Q: Take the target, terminase from Gemella (possibly just one domain of it), and a 92-residue minibinder as the starting design.
Target sequence: MKKFLLEKINQPDNILEIEKVNRYMQFVELIAKLKQDIKKQGVTIVVENGSQSYIKTHPAIAEISKLNTSMLAIERTWNFKVDYIEDINDDDLI
Starting binder sequence: DEGKELIDRKRRRNKRRYRRALRAVREAAANGDITEDQAEAKFLLIENRYEIARDLVELLEQVYEQMEERRRRRRRRRRRRRGGRGRRRGSH

Structure prediction before any mutation:
Amino acid sequence: MKKFLLEKINQPDNILEIEKVNRYMQFVELIAKLKQDIKKQGVTIVVENGSQSYIKTHPAIAEISKLNTSMLAIERTWNFKVDYIEDINDDDLI
Amino acid sequence: DEGKELIDRKRRRNKRRYRRALRAVREAAANGDITEDQAEAKFLLIENRYEIARDLVELLEQVYEQMEERRRRRRRRRRRRRGGRGRRRGSH
């Protein structure tokens, strides 16, 4: 993915664009690790608070959602000589 | 129920946005507004975004199902206690 993105962005010597691709790839890797944590621990976790216990959503799910939003922000900065074809209200992607 | 409806709404929204984005890129390529290389890059990003969004909805659906199972176990425990303590309500 990294090599492909660098080729298609068509700005191979722009250090700011290279840094954005590196950050995007770090987010992809973090999402993969968070999915593995969920696979090992389940989609919910048990929280004990004194004499009570309850289940809550695994916090990694919210982190994946935040990473996806950050990746979208990077994707919007990539100019392929065409503006975004349609404004798809970016805050609604999740 | 409300939890299932929320999940279904998110799934439908993800599919609508995915299809719209694909159509927009295809039309731009067909009109010559973008090159084939640019269209390929856009398709890759659209596919990756759709996969993440779909995976998130699937995770949320699993959360909903686990919380529903916990509620069913609680209702069974309450009905068993009411069945064994049905006279408890009548004592007050």
Structures and binding changes alike are computed, by a model that scores predicted interfaces, and none of them has been measured.

Q: Begin with R49Q. R49 is on the binder's helix 2, where it lies against the target's L72 and forms a salt bridge with the target's E75. Is binding to the target enhanced by the R49Q variant?

A: Yes, enhanced, by prediction, so R49Q becomes part of the baseline. Q49 gives up the salt bridge but hydrogen-bonds to both N68 and E75 of the target, and it still lies against L72. A likely reason is that a neutral, polar side chain can engage both of these polar neighbors while keeping its contact with the leucine.

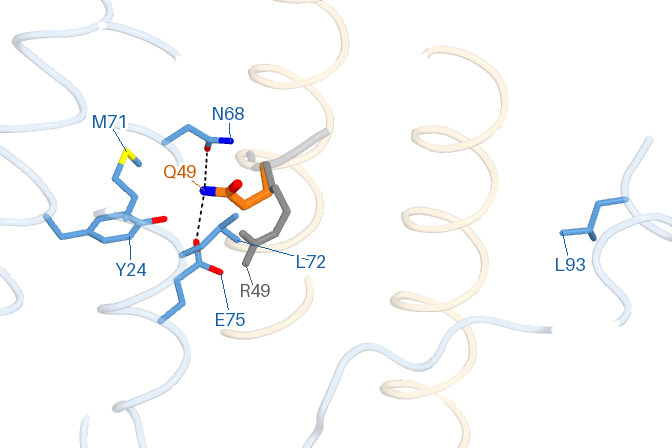
R49Q beside the target's N68, L72 and E75, with the old side chain in gray, the new one in orange and the target's residues in blue. These views use one predicted model apiece and draw its polar contacts as dashes; the text goes by what most predictions agree on, which may be fewer bonds.

Q: Next is E40D, also on helix 2. E40 forms a salt bridge with the target's K8. What's E40D likely to do to binding?

A: Likely nothing; the predicted change is negligible and the baseline stays as it was. D40 loses the salt bridge and rests against the target's F4 instead. The binder's D37 also pairs with K8, which may be why losing one of the two charge pairs costs so little.

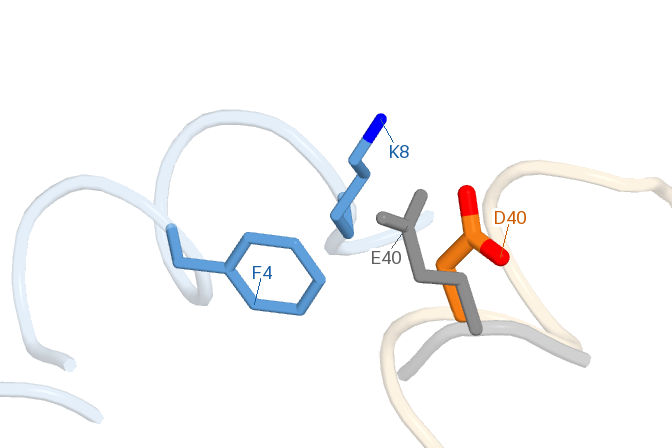
E40D beside the target's F4 and K8.

Q: Now four substitutions together: R16H+I52W+L59F+R70M. R16, on helix 1, has no steady contact with the target. The others are on helix 2: I52 sits against the target's N68 and M71, L59 against I38 and I61, and R70 against I55. After R16H+I52W+L59F+R70M, how well does this binder bind?

A: Probably far less well than before, so none of the four is kept. W52 leaves M71 and spreads over the target's K35, I64, S65 and N68. F59 keeps its contacts and adds V43, M70 still touches I55, and H16 touches nothing steadily. The predicted pose shifts, with the binder's N48 losing the target's M1 and L56 losing I64 and S65. The much larger tryptophan may crowd out its neighbors, but with four changes at once the blame can't be assigned.

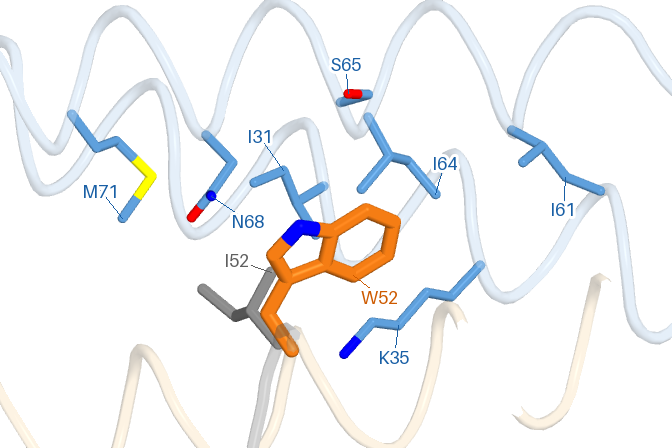
I52W beside the target's K35, I64, S65, N68 and M71.

Q: Consider R16N+I46V. R16 still has no steady contact, while I46 on helix 2 lies against the target's Y84. Is binding to the target enhanced by the R16N+I46V variant?

A: No, essentially unaltered, according to the prediction, and the baseline stands. V46 keeps the contact with Y84, and N16 is as detached as the arginine was. Valine is only slightly smaller than isoleucine and just as nonpolar, so a small effect is unsurprising.

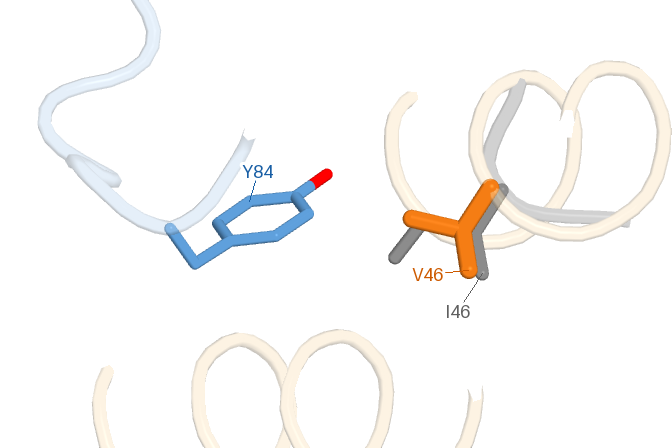
I46V beside the target's Y84.

Q: D37E+E40D changes both of the acids that face the target's K8. D37 touches K8 and forms a salt bridge with it, and E40 forms a second one. What's D37E+E40D likely to do to binding?

A: Likely nothing, so the baseline is unchanged. E37 keeps both the contact and the salt bridge with K8. D40 loses its own and merely grazes the target's F4. One acid still answers the lysine's positive charge, which may be enough.

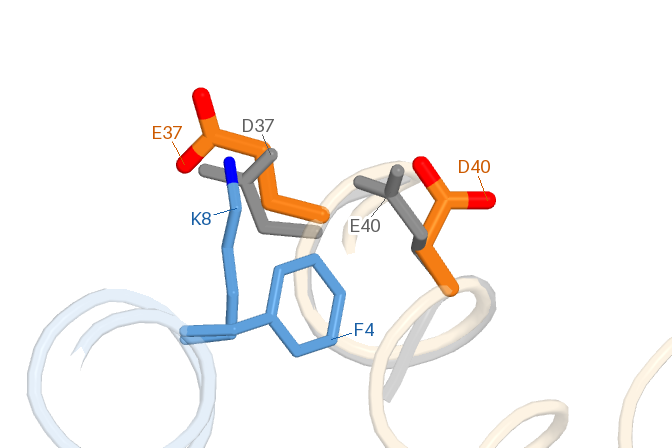
D37E and E40D beside the target's F4 and K8.

Q: What if position 40 carries no charge at all? E40S replaces the glutamate that is paired with the target's K8. After E40S, how well does this binder bind?

A: Probably about as well as before, and E40 remains in the baseline. S40 has no salt bridge and only skims the target's F4. With D37 still present, the charge at position 40 again looks dispensable in the model.

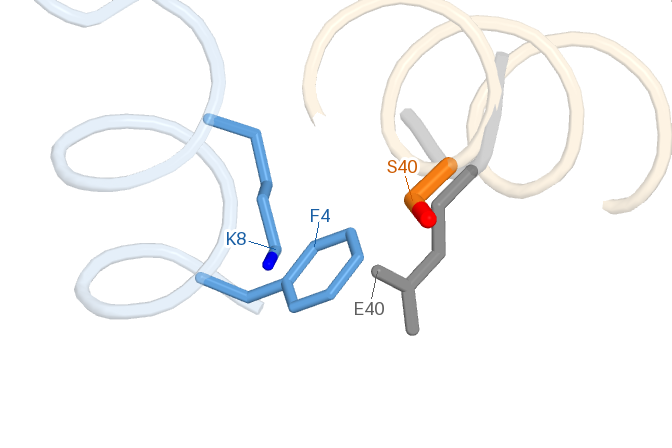
E40S beside the target's F4 and K8.

Q: R23N+V25T moves to helix 1. R23 has no steady contact, and V25 just grazes the target's V82. Is binding to the target enhanced by the R23N+V25T variant?

A: No, the model has it essentially unaltered, and neither substitution is kept. N23 remains without a contact and T25 grazes V82 as before. Elsewhere, the binder's R17 gains a hydrogen bond to the backbone of the target's D87, and I34 gains contact with K81. Positions with so little contact probably have little to offer through a change of side chain.

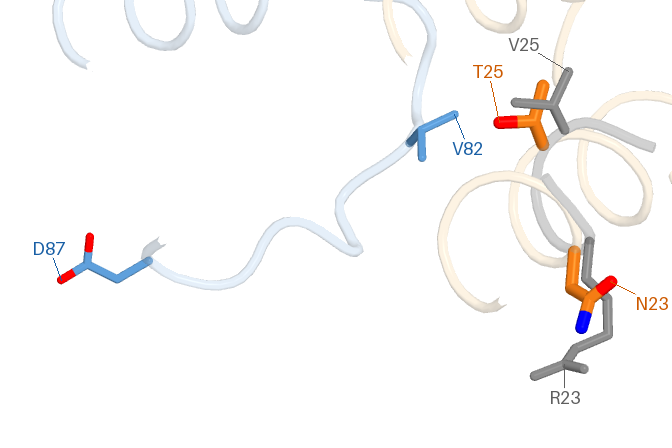
V25T and R23N near the target's V82 and D87.

Q: L59M+R70F returns to helix 2. L59 sits against the target's I38 and I61, and R70 against I55. What's L59M+R70F likely to do to binding?

A: Likely enhance it, and both substitutions enter the baseline. M59 keeps I38 and I61 and adds V43. F70 keeps I55 and extends to V46, S53 and Y54 on the target's strands. The binder's K10 also gains a salt bridge with D92, while Q66 loses V43. A broad aromatic ring plausibly covers this surface better than a charged arginine, though the pair was changed together and the gain can't be divided between them.

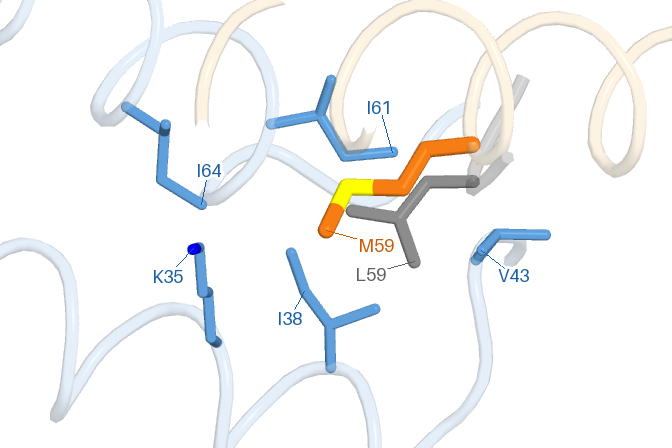
L59M beside the target's I38, V43 and I61.

Q: L6K+M67R adds two positive charges. L6 on helix 1 has no steady contact, and M67 on helix 2 lies against the target's I55 and K56. After L6K+M67R, how well does this binder bind?

A: Probably about as well as before, so L6 and M67 stay. K6 forms a salt bridge with the target's D92. R67 keeps I55, loses K56 and hydrogen-bonds to T57. Further away, the binder's R13 pairs with E86, and N14 and Y50 reach I85, but L60 loses L93 and Q66 loses T44. The new polar contacts may simply be offset by those losses.

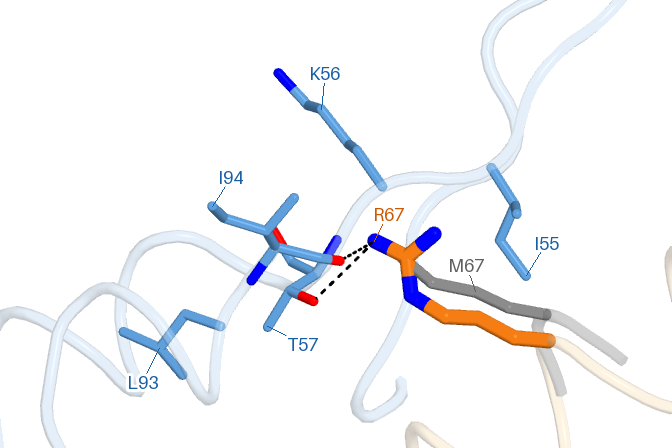
M67R beside the target's I55, K56 and T57.

Q: D37N+A41L+L44H+N48V rewrites one stretch of helix 2. D37 touches the target's K8 and forms a salt bridge with it, A41 lies against F4 and K8, L44 against F4, and N48 only brushes Y24, V28 and M71. Is binding to the target enhanced by the D37N+A41L+L44H+N48V variant?

A: Yes, enhanced, the model predicts, and all four move into the baseline. N37 swaps the salt bridge for a hydrogen bond to K8. L41 leaves F4 but covers W78 and F80 as well as K8. H44 touches M1 and F4, and V48 still only brushes the target, at M1, Y24 and M71. E40 now also lies against K8, while L45 loses L5 and L56 loses S65. The larger nonpolar side chain at 41, set against two aromatic residues, is a plausible contributor, but the four are not separated.

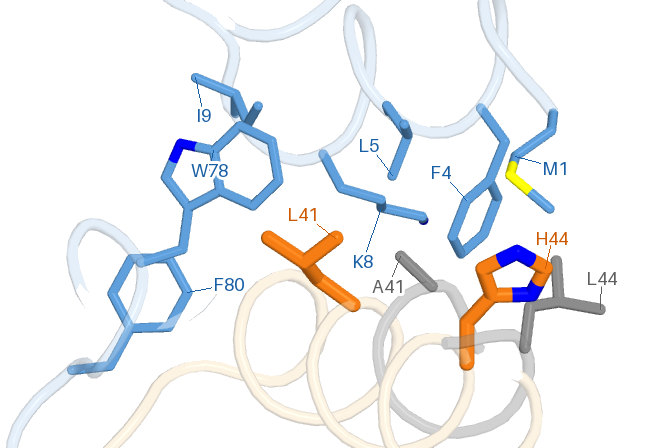
A41L and L44H beside the target's M1, F4, K8, W78 and F80.

Q: D33F+H44N+Q62E+R74V is spread more widely. D33, in the loop, has no steady contact. H44 touches the target's M1 and F4, Q62 lies against V43, and R74 brushes S53. What's D33F+H44N+Q62E+R74V likely to do to binding?

A: Likely nothing, and the baseline is retained. N44 keeps F4 but loses M1, and E62 keeps V43. F33 and V74 have no steady contact. The pose shifts somewhat: the binder's V48 gains M1 and A21 loses Y84. The contacts offer no clear reason beyond small gains and losses that may balance.

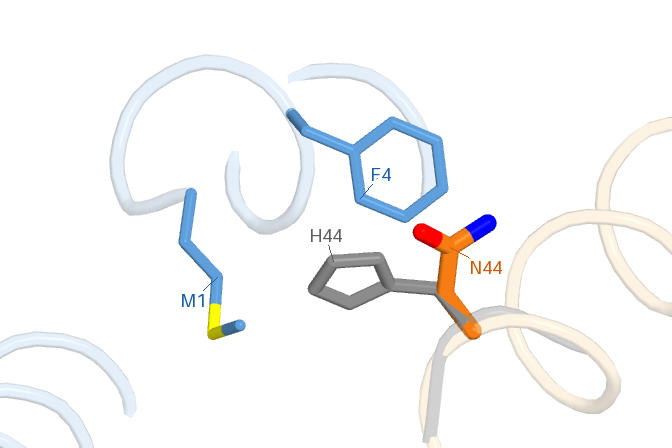
H44N beside the target's M1 and F4.

Q: In A21L+E40A+L56P+R74W, A21 on helix 1 lies against the target's Y84. On helix 2, E40 touches K8 and is salt-bridged to it, L56 sits against I64 and L93, and R74 brushes S53. After A21L+E40A+L56P+R74W, how well does this binder bind?

A: Probably far less well than before, and all four are dropped. L21 and W74 have no steady contact, and A40 only grazes F4 and K8. P56 is reduced to faint contact with I61, I64 and S65. The binder's D55 also loses the target's K35, though I52 gains I31. Proline tends to disrupt the middle of a helix, which makes L56P a strong suspect, but not a proven one in a group of four.

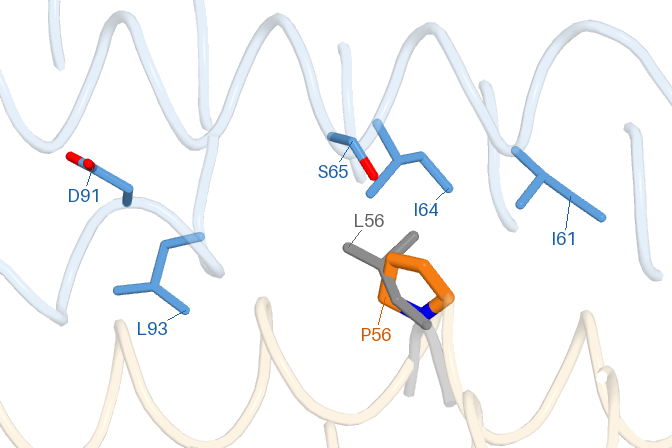
L56P beside the target's I61, I64, S65 and L93.

Q: A21V+E40D+H44I+Q49N revisits several positions. A21 lies against the target's Y84, E40 touches and pairs with K8, and H44 touches M1 and F4. Q49 hydrogen-bonds to N68 and E75 and lies against L72 and E75. Is binding to the target enhanced by the A21V+E40D+H44I+Q49N variant?

A: No, essentially unaltered as modelled, so the baseline holds. V21 loses Y84, while D40 this time keeps both the contact and the salt bridge with K8. I44 keeps F4 only. N49 retains just the hydrogen bond to E75, perhaps because its side chain is shorter. V48 gains M1 and L41 loses K8. Why these losses cost nothing overall isn't explained by the contacts.

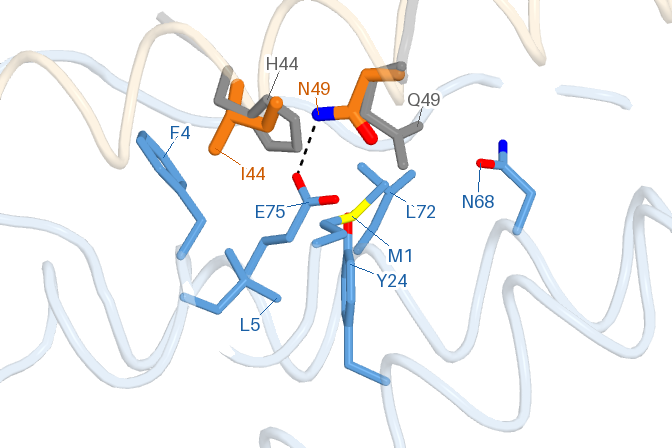
Q49N and H44I near the target's M1, F4, N68, L72 and E75.

Q: Q38L+F70L puts leucine at two helix 2 positions. Q38 lies against the target's F80, and F70 covers V46, S53, Y54 and I55. What's Q38L+F70L likely to do to binding?

A: Likely diminish it, and by a large margin; Q38 and F70 stay. L38 still touches F80, but L70 keeps only I55, and the binder's A21 loses Y84. Leucine is smaller and lacks the aromatic ring, so the lost coverage at 70 is the likelier cause, though Q38L changed alongside it.

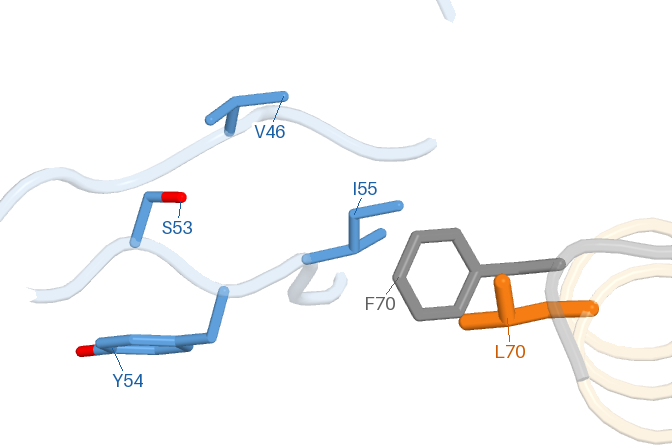
F70L beside the target's V46, S53, Y54 and I55.

Q: K10L+R17K+N37D+E58D touches both helices. K10 forms a salt bridge with the target's D92 and a hydrogen bond to its backbone, and R17 hydrogen-bonds to the backbone of D87. N37 touches and hydrogen-bonds to K8, and E58 has no steady contact. After K10L+R17K+N37D+E58D, how well does this binder bind?

A: Probably about as well as before, leaving the baseline in place. L10 and K17 have no steady contact, D37 regains the salt bridge with K8, and D58 is as idle as the glutamate. The polar contacts from helix 1 may be worth little in the model, or the restored charge pair may compensate.

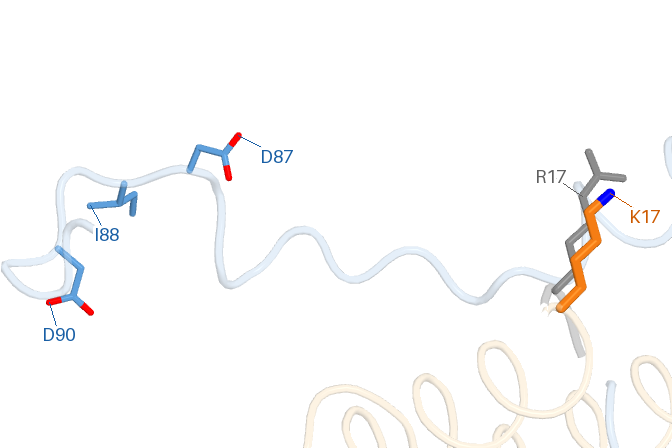
R17K near the target's D87, I88 and D90.

Q: R13K+I34V+D55N+R74M trims several contacts. R13 is salt-bridged to the target's D90, I34 lies against V82, D55 touches K35 and forms a salt bridge with it, and R74 brushes S53. Is binding to the target enhanced by the R13K+I34V+D55N+R74M variant?

A: No, it is predicted to be essentially unaltered, and the baseline carries on. K13 has no steady contact, V34 skims F80 and V82, N55 only grazes K35, and M74 brushes S53 as before. Two salt bridges vanish without a visible penalty, which suggests that surface charge pairs count for little here.

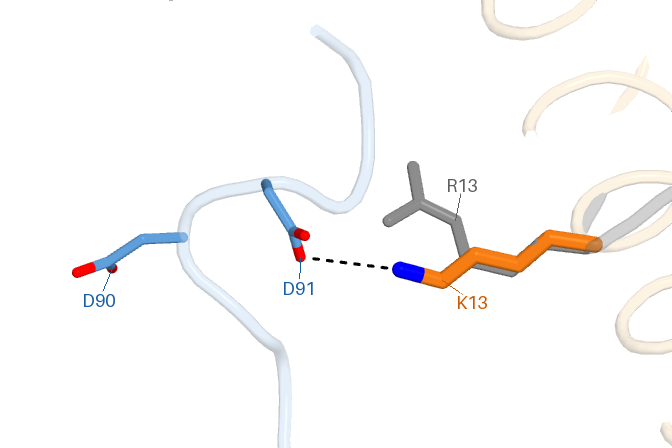
R13K near the target's D90 and D91.

Q: V48L tests a single helix 2 position, where V48 only brushes the target's M1, Y24 and M71. What's V48L likely to do to binding?

A: Likely nothing, so V48 remains. L48 makes firmer contact with M1 and Y24 but no longer touches M71. The larger side chain gains in one place and loses in another, which may explain the even result.

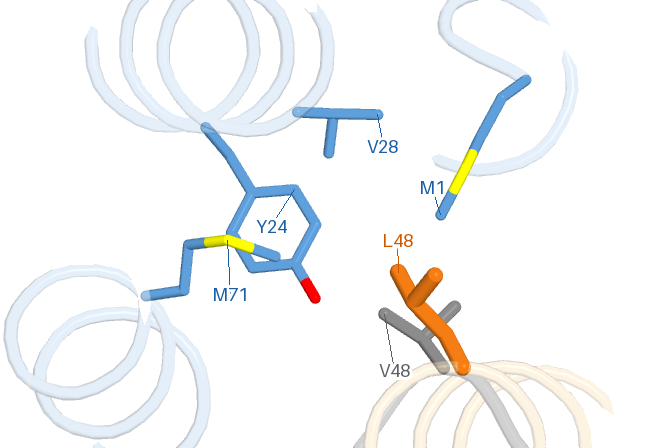
V48L beside the target's M1, Y24 and M71.

Q: Q66E changes a helix 2 residue that hydrogen-bonds to the target's T44. After Q66E, how well does this binder bind?

A: Probably about as well as before, and Q66 is kept. E66 still hydrogen-bonds to T44 and also lies against V43 and T44. The added negative charge has no positive partner among these contacts, which may be why it brings no benefit.

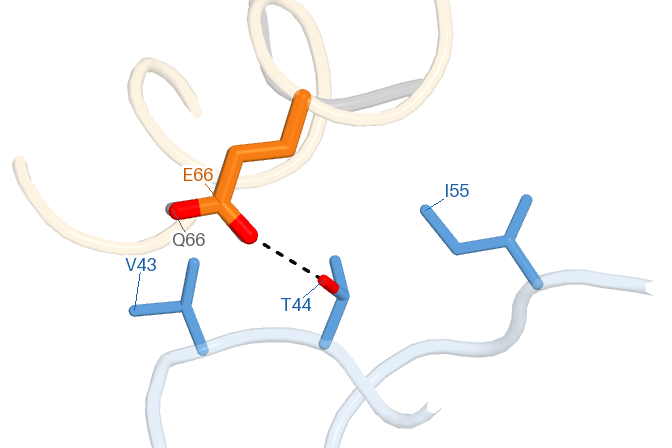
Q66E beside the target's V43, T44 and I55.

Q: Which design is the best overall, then?

A: The one carrying R49Q, L59M, R70F, D37N, A41L, L44H and N48V. It is predicted to bind far better than the starting design, with a confidently modelled interface.
Best binder sequence: DEGKELIDRKRRRNKRRYRRALRAVREAAANGDITENQAELKFHLIEVQYEIARDLVEMLEQVYEQMEEFRRRRRRRRRRRRGGRGRRRGSH

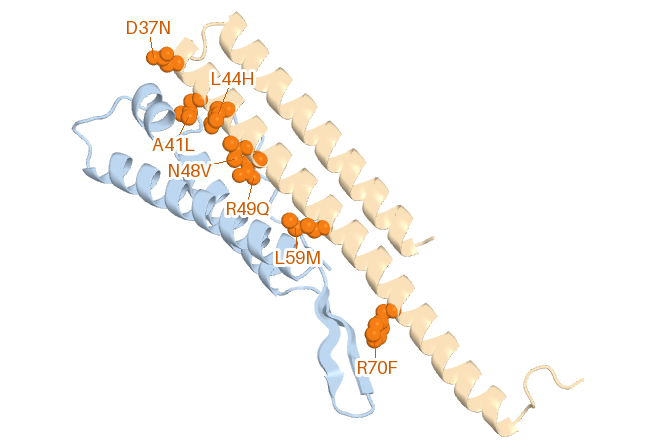
The whole complex of the best design, with the target in pale blue, the binder in pale orange and the side chains that differ from the start as orange spheres.

Q: What does this target want from a binder?

A: The predictions favor a long helix, here helix 2, that lays nonpolar side chains along the target. Position 70 favors a broad aromatic: phenylalanine arrived with a gain, and leucine there came with a large loss, each time alongside another change. Position 59 suits a flexible nonpolar residue such as methionine, and 41 a leucine against W78 and F80, though neither was tested alone. I52 and L56 fill nonpolar contacts and are best left as they are.

Position 49 has the clearest lesson, since R49Q was tested alone: a neutral, polar side chain that can hydrogen-bond to N68 and E75 is preferred to arginine. Near K8, a polar or acidic residue at 37 is sufficient, and 40 tolerates aspartate or serine. Positions 44, 48 and 66 are also forgiving.

What to avoid is a bulky tryptophan at 52, a proline at 56 and a shrunken side chain at 70. Each appeared in a variant with a large predicted loss, but always in company, so these are strong suspicions. Helix 1 can offer basic residues to the acidic stretch from E86 to D92, yet removing several of those contacts made no predicted difference, so they look secondary to the nonpolar contacts of helix 2.